Engineer: The target is a cupin type-1 domain-containing protein, or one domain of it: MTIIHESDVEEVSHPGRFMKWLANEDSLQAKNLSVCVIRVLPGETVRPAHSHPNSEELIYIINGEGKVMIENEVGDVRSGSAILFEQGKIHMLKNTGDTEMKVICFFAPATNIDNYKTFDDITFPE

The starting binder is a nanobody: QVQLQESGGGLVQAGSSLRLACAATGSIFSLYNMGWYRQAPGKQRGMVAIIYSDGRTYYADSVKGRFTISRDNAKNTVYLQMNSLKPEDTATYYCHALRDYSDGKRLRFSEYWGQGTQVTVSS

Where do they meet?

Analyst: On the target's strands around S13, F18 and K94, its loop from L41 to R47, and its tail from D120 to E126. Numbering is sequential along each chain, with no antibody scheme. Every structure and outcome here is a computational prediction about the interface, not a measurement.

Engineer: Call the best design so far the parent. What does L98F+F109H do in CDR3?

Analyst: It is predicted to impair binding severely. In the parent, binder L98 rests against target R47, and binder F109 against T45 and R47. The variant has no reliable placement, so neither substitution can be singled out.

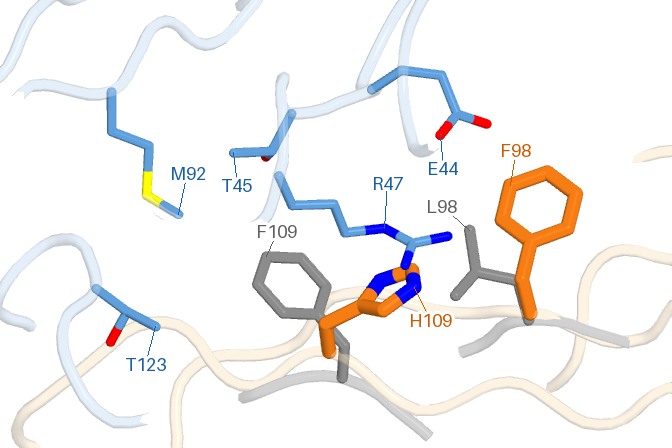
L98F+F109H overlaid on the parent's pose, with old side chains gray, new ones orange, and target E44, T45, R47, M92 and T123 blue. These views use one predicted model apiece and draw its polar contacts as dashes; the text goes by what most predictions agree on, which may be fewer bonds.

Engineer: And I50L, in CDR2?

Analyst: That is predicted to be beneficial, and the design becomes the parent. Both isomers only graze target F18 and L41, but binder Y52 now lies against target E44, so the benefit may be indirect.

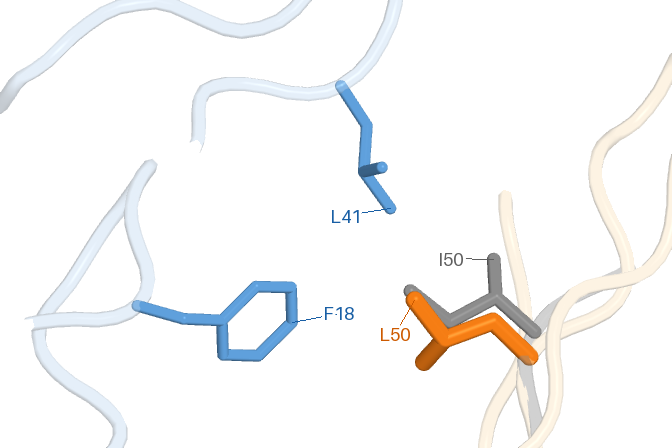
I50L beside target F18 and L41.

Engineer: What about L98N+E111D in CDR3?

Analyst: The pair is predicted to improve binding and is carried forward with I50L. Where leucine leaned on target R47, the polar N98 only brushes E44 and R47. The shorter D111 keeps the salt bridge to R47. Binder F109 gains packing with target M92 and T123, and binder R45 a backbone hydrogen bond with target S13. The loop may settle better, though this design cannot divide the credit.

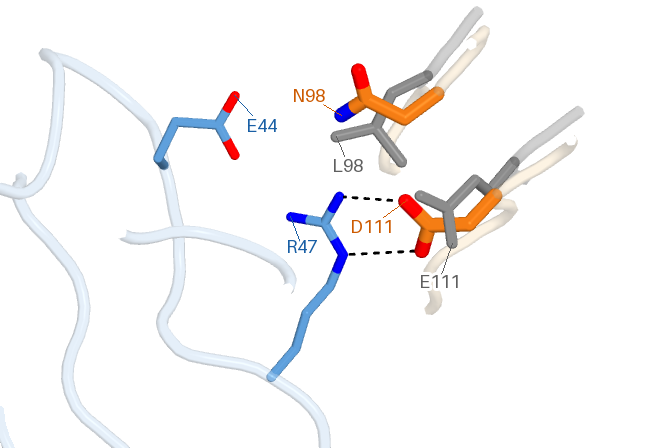
L98N+E111D beside target E44 and R47.

Engineer: Suppose only N98L is reverted.

Analyst: It is predicted to be strongly deleterious. Leucine meets target R47 again, but binder D100 loses its salt bridge to target K94, and binder Y52 and L107 lose their packing against target L41 and F124, respectively. Alongside D111, asparagine seems to help the surrounding contacts form.

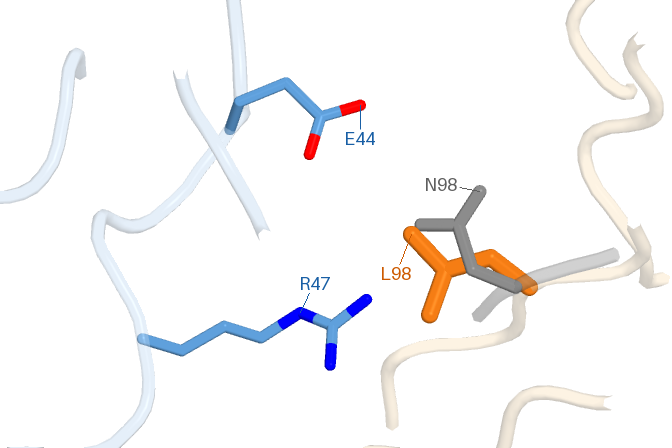
N98L beside target E44 and R47.

Engineer: And the reversion L50I?

Analyst: That is predicted to be neutral, so the parent keeps L50. Contact with target F18 and L41 stays marginal, while hydrogen bonds to target S13 and P42 and packing on F124 drop away elsewhere. Leucine's earlier advantage apparently depends on the rest of the sequence.

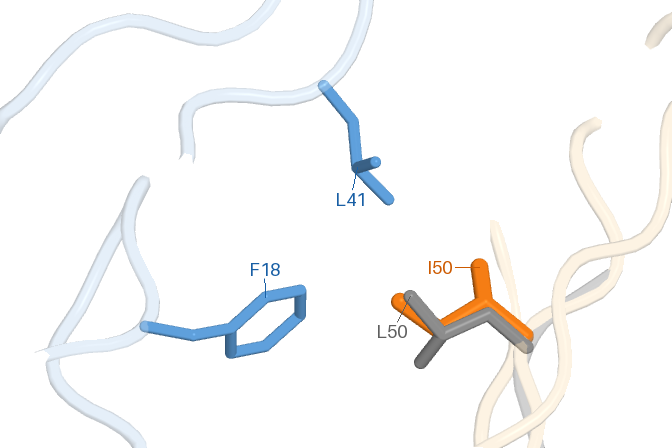
L50I beside target F18 and L41.

Engineer: How does D111E fare?

Analyst: It is predicted to impair binding sharply. Aspartate's salt bridge to target R47 gives way to glancing contact with P15 and R47. Glutamate does form that bridge in the starting design, with L98, so the suitable length of the acid probably depends on binder position 98.

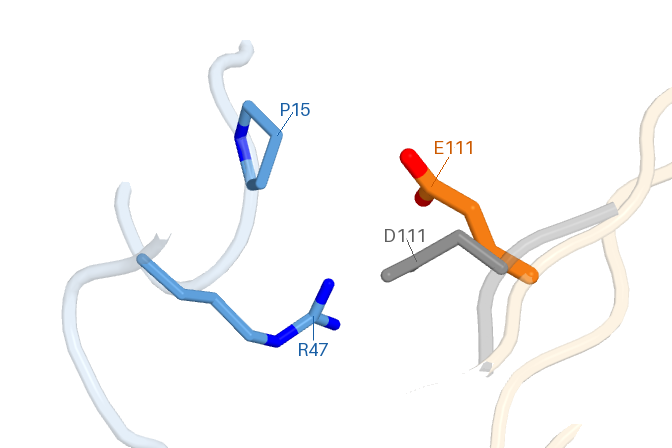
D111E beside target P15 and R47.

Engineer: What of Y58F+N98L, spanning CDR2 and CDR3?

Analyst: This design is predicted to be highly deleterious. Without its hydroxyl, binder residue 58 still covers target L41 and adds P42, while L98, like asparagine, only skims target E44 and R47. Binder Y52 loses its packing on L41 and E44, and hydrogen-bonds to the P42 backbone in place of binder R56. N98L is damaging alone, so Y58F need not be responsible.

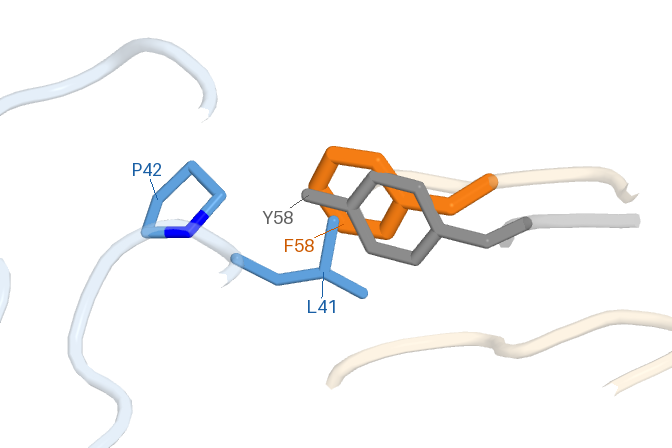
Y58F beside target L41 and P42.

Engineer: And Y58F+D111E?

Analyst: Binding is predicted to be greatly impaired. The parent's Y58 touches target L41 and its D111 pairs with target R47, but the variant's pose is too uncertain for comparison. D111E alone could account for the loss.

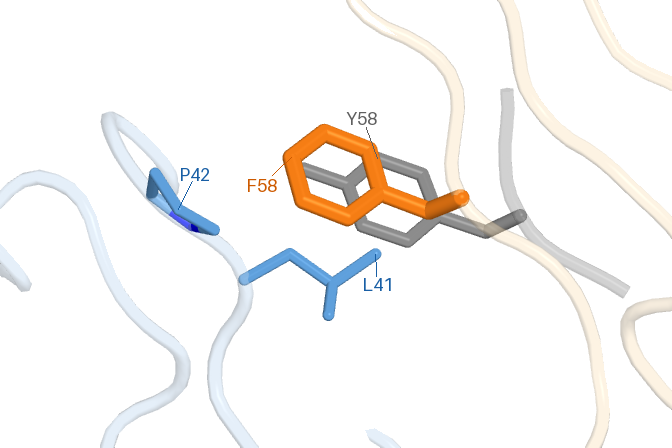
Y58F near target L41 and P42.

Engineer: What happens with D100S in CDR3?

Analyst: It is predicted to be very deleterious. Serine lacks the charge behind aspartate's salt bridge to target K94. No dependable pose emerges, but as a lone substitution it suggests that this charge pair is an anchor.

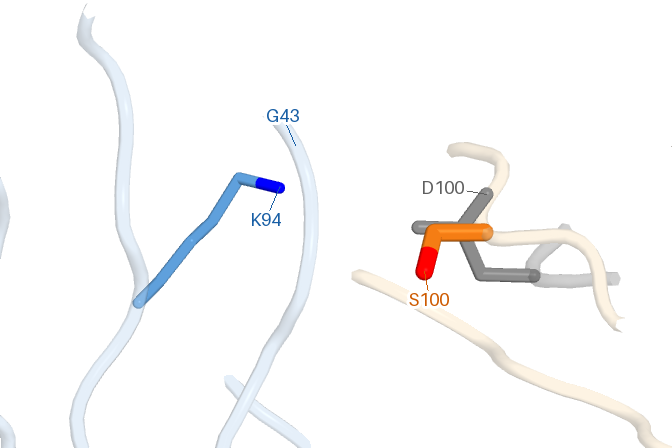
D100S near target G43 and K94.

Engineer: How about R106K+D111S in the same loop?

Analyst: Together they are predicted to impair binding heavily. Binder R106 hydrogen-bonds to the backbone of target T123 and lies against P125; whether lysine does is unclear, since the variant cannot be placed with confidence. Serine also removes the charge facing target R47, a plausible cause.

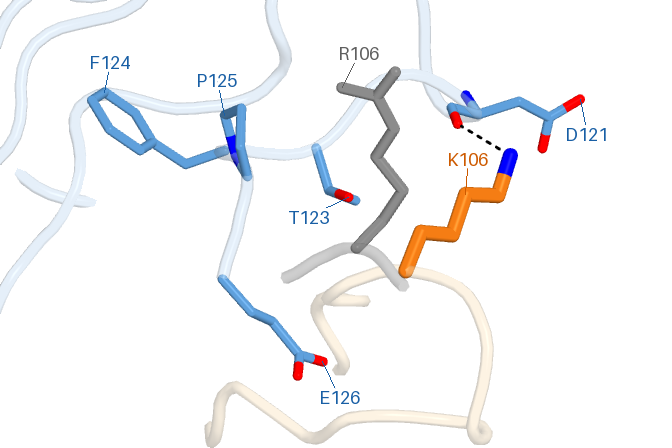
R106K near target D121 and T123 to E126.

Engineer: And L107I, also in CDR3?

Analyst: It is predicted to leave binding about the same, and the parent stands. Isoleucine keeps the backbone hydrogen bonds to target T123 and F124 and the packing on F124, trading contact with K94 for E126. The preserved main-chain pairing may explain the tolerance.

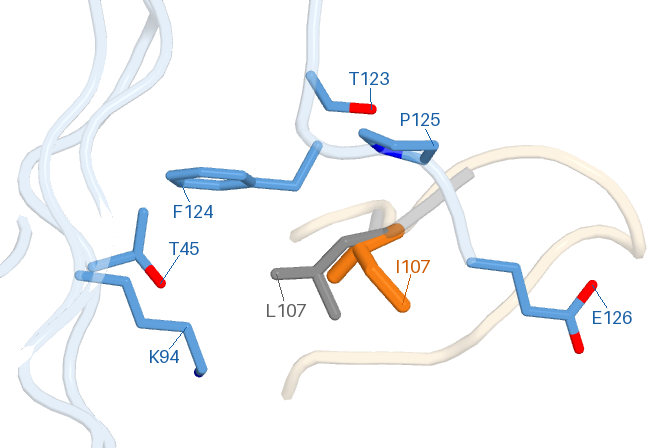
L107I among target T45, K94 and T123 to E126.

Engineer: What does Y52D+R108S do across CDR2 and CDR3?

Analyst: A strongly deleterious effect is predicted. Binder Y52 lies on target L41 and E44 and hydrogen-bonds to E44, while binder R108 bonds to the backbone of target D121. Neither replacement holds a lasting contact, although binder N33 and N98 gain hydrogen bonds to E44. An aspartate near E44 may be repelled, but either substitution could be costly.

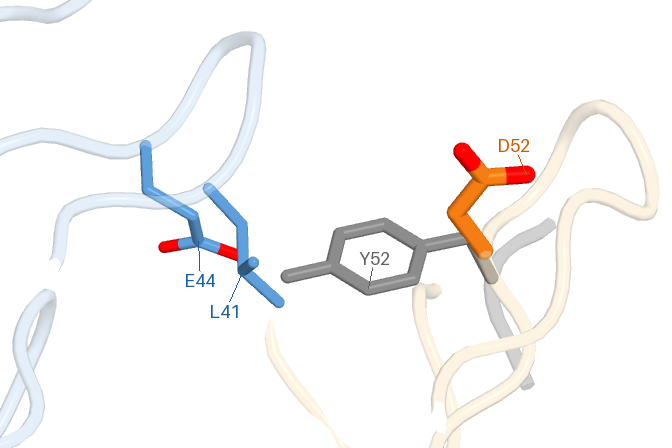
Y52D beside target L41 and E44.

Engineer: And R106K+D111Q?

Analyst: That is predicted to impair binding severely, leaving no trustworthy pose. Glutamine can hydrogen-bond but cannot replace the salt bridge to target R47. R106K never appears alone, so its share is unknown.

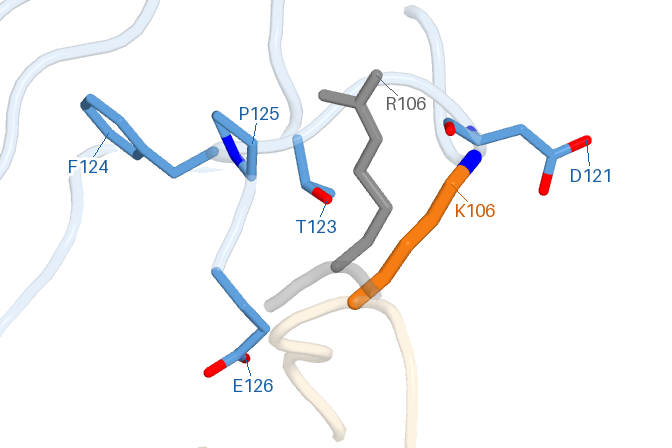
R106K overlaid on the parent's pose, near target D121 and T123 to E126.

Engineer: What about Y58P?

Analyst: It is predicted to be deleterious, though less drastically. Proline still contacts target L41, while binder L107 loses its packing on target F124. The local contacts do not explain this; proline's backbone constraint might.

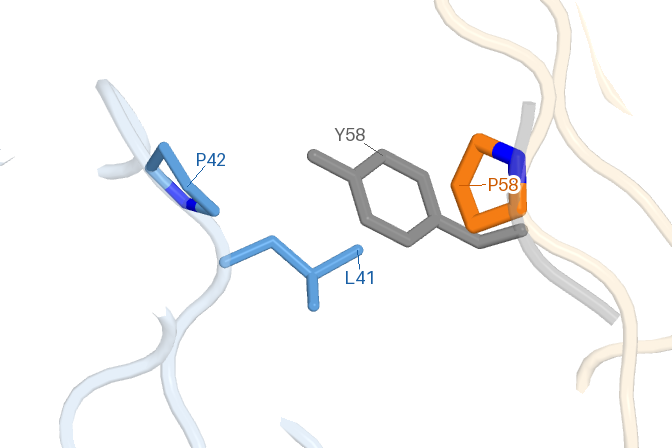
Y58P beside target L41 and P42.

Engineer: How does N33L+F109L fare, in CDR1 and CDR3?

Analyst: The combination is predicted to impair binding greatly, and its placement is unresolved. Binder N33 has no stable target contact in the parent, whereas F109 nestles among target T45, R47, M92 and T123. Losing that ring is the likelier cause, but it is not isolated.

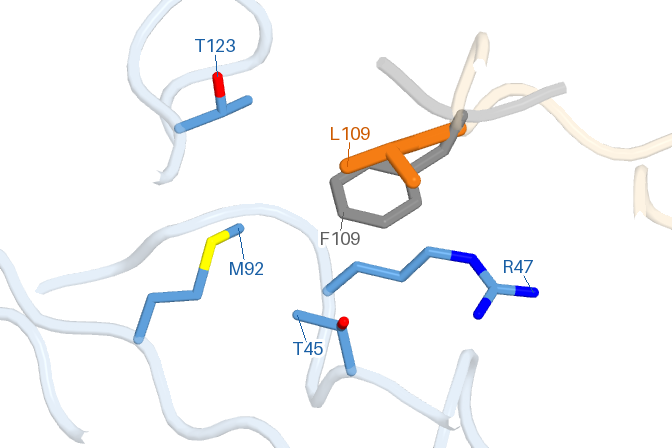
F109L overlaid on the parent's pose, among target T45, R47, M92 and T123.

Engineer: And R106E+L107F?

Analyst: It is predicted to be highly deleterious. Binder E106 still hydrogen-bonds to target T123 but leaves P125. The bulkier F107 keeps target K94 and F124 and adds E126, yet loses its backbone bond to T123. Binder R45, R108 and F109 lose contacts too, and binder D100 gains hydrogen bonds to target T45 while approaching the like-charged E44. The whole loop seems to shift unfavorably.

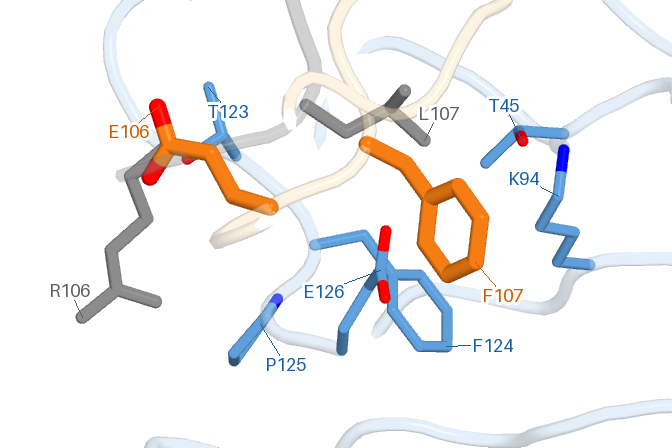
R106E+L107F among target T45, K94 and T123 to E126.

Engineer: Which design comes out best?

Analyst: I50L+L98N+E111D, which is predicted to improve binding greatly over the start and has a confidently modelled interface: QVQLQESGGGLVQAGSSLRLACAATGSIFSLYNMGWYRQAPGKQRGMVALIYSDGRTYYADSVKGRFTISRDNAKNTVYLQMNSLKPEDTATYYCHANRDYSDGKRLRFSDYWGQGTQVTVSS

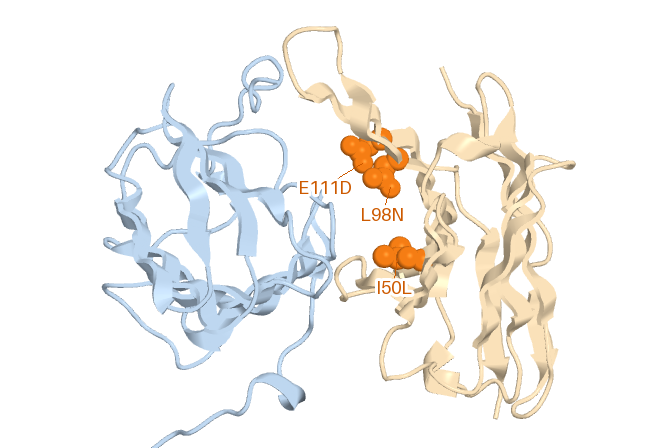
The final complex, with the target pale blue, the binder pale orange and the I50L+L98N+E111D side chains as orange spheres.

Engineer: So what does this target want from a binder?

Analyst: The predictions favor acids facing its basic residues: binder D100 for target K94, and the short D111 for target R47, accompanied by a small, polar N98. They also favor keeping aromatics at binder 52 and 109, against the target loop, and arginines at 106 and 108, along its tail, though that evidence comes from paired substitutions. Binder 107 pairs with the tail through its backbone and, like 50 in the final design, accepts leucine or isoleucine. The predictions argue against neutralizing either acid, reverting 98 or 111 alone, or placing proline at 58.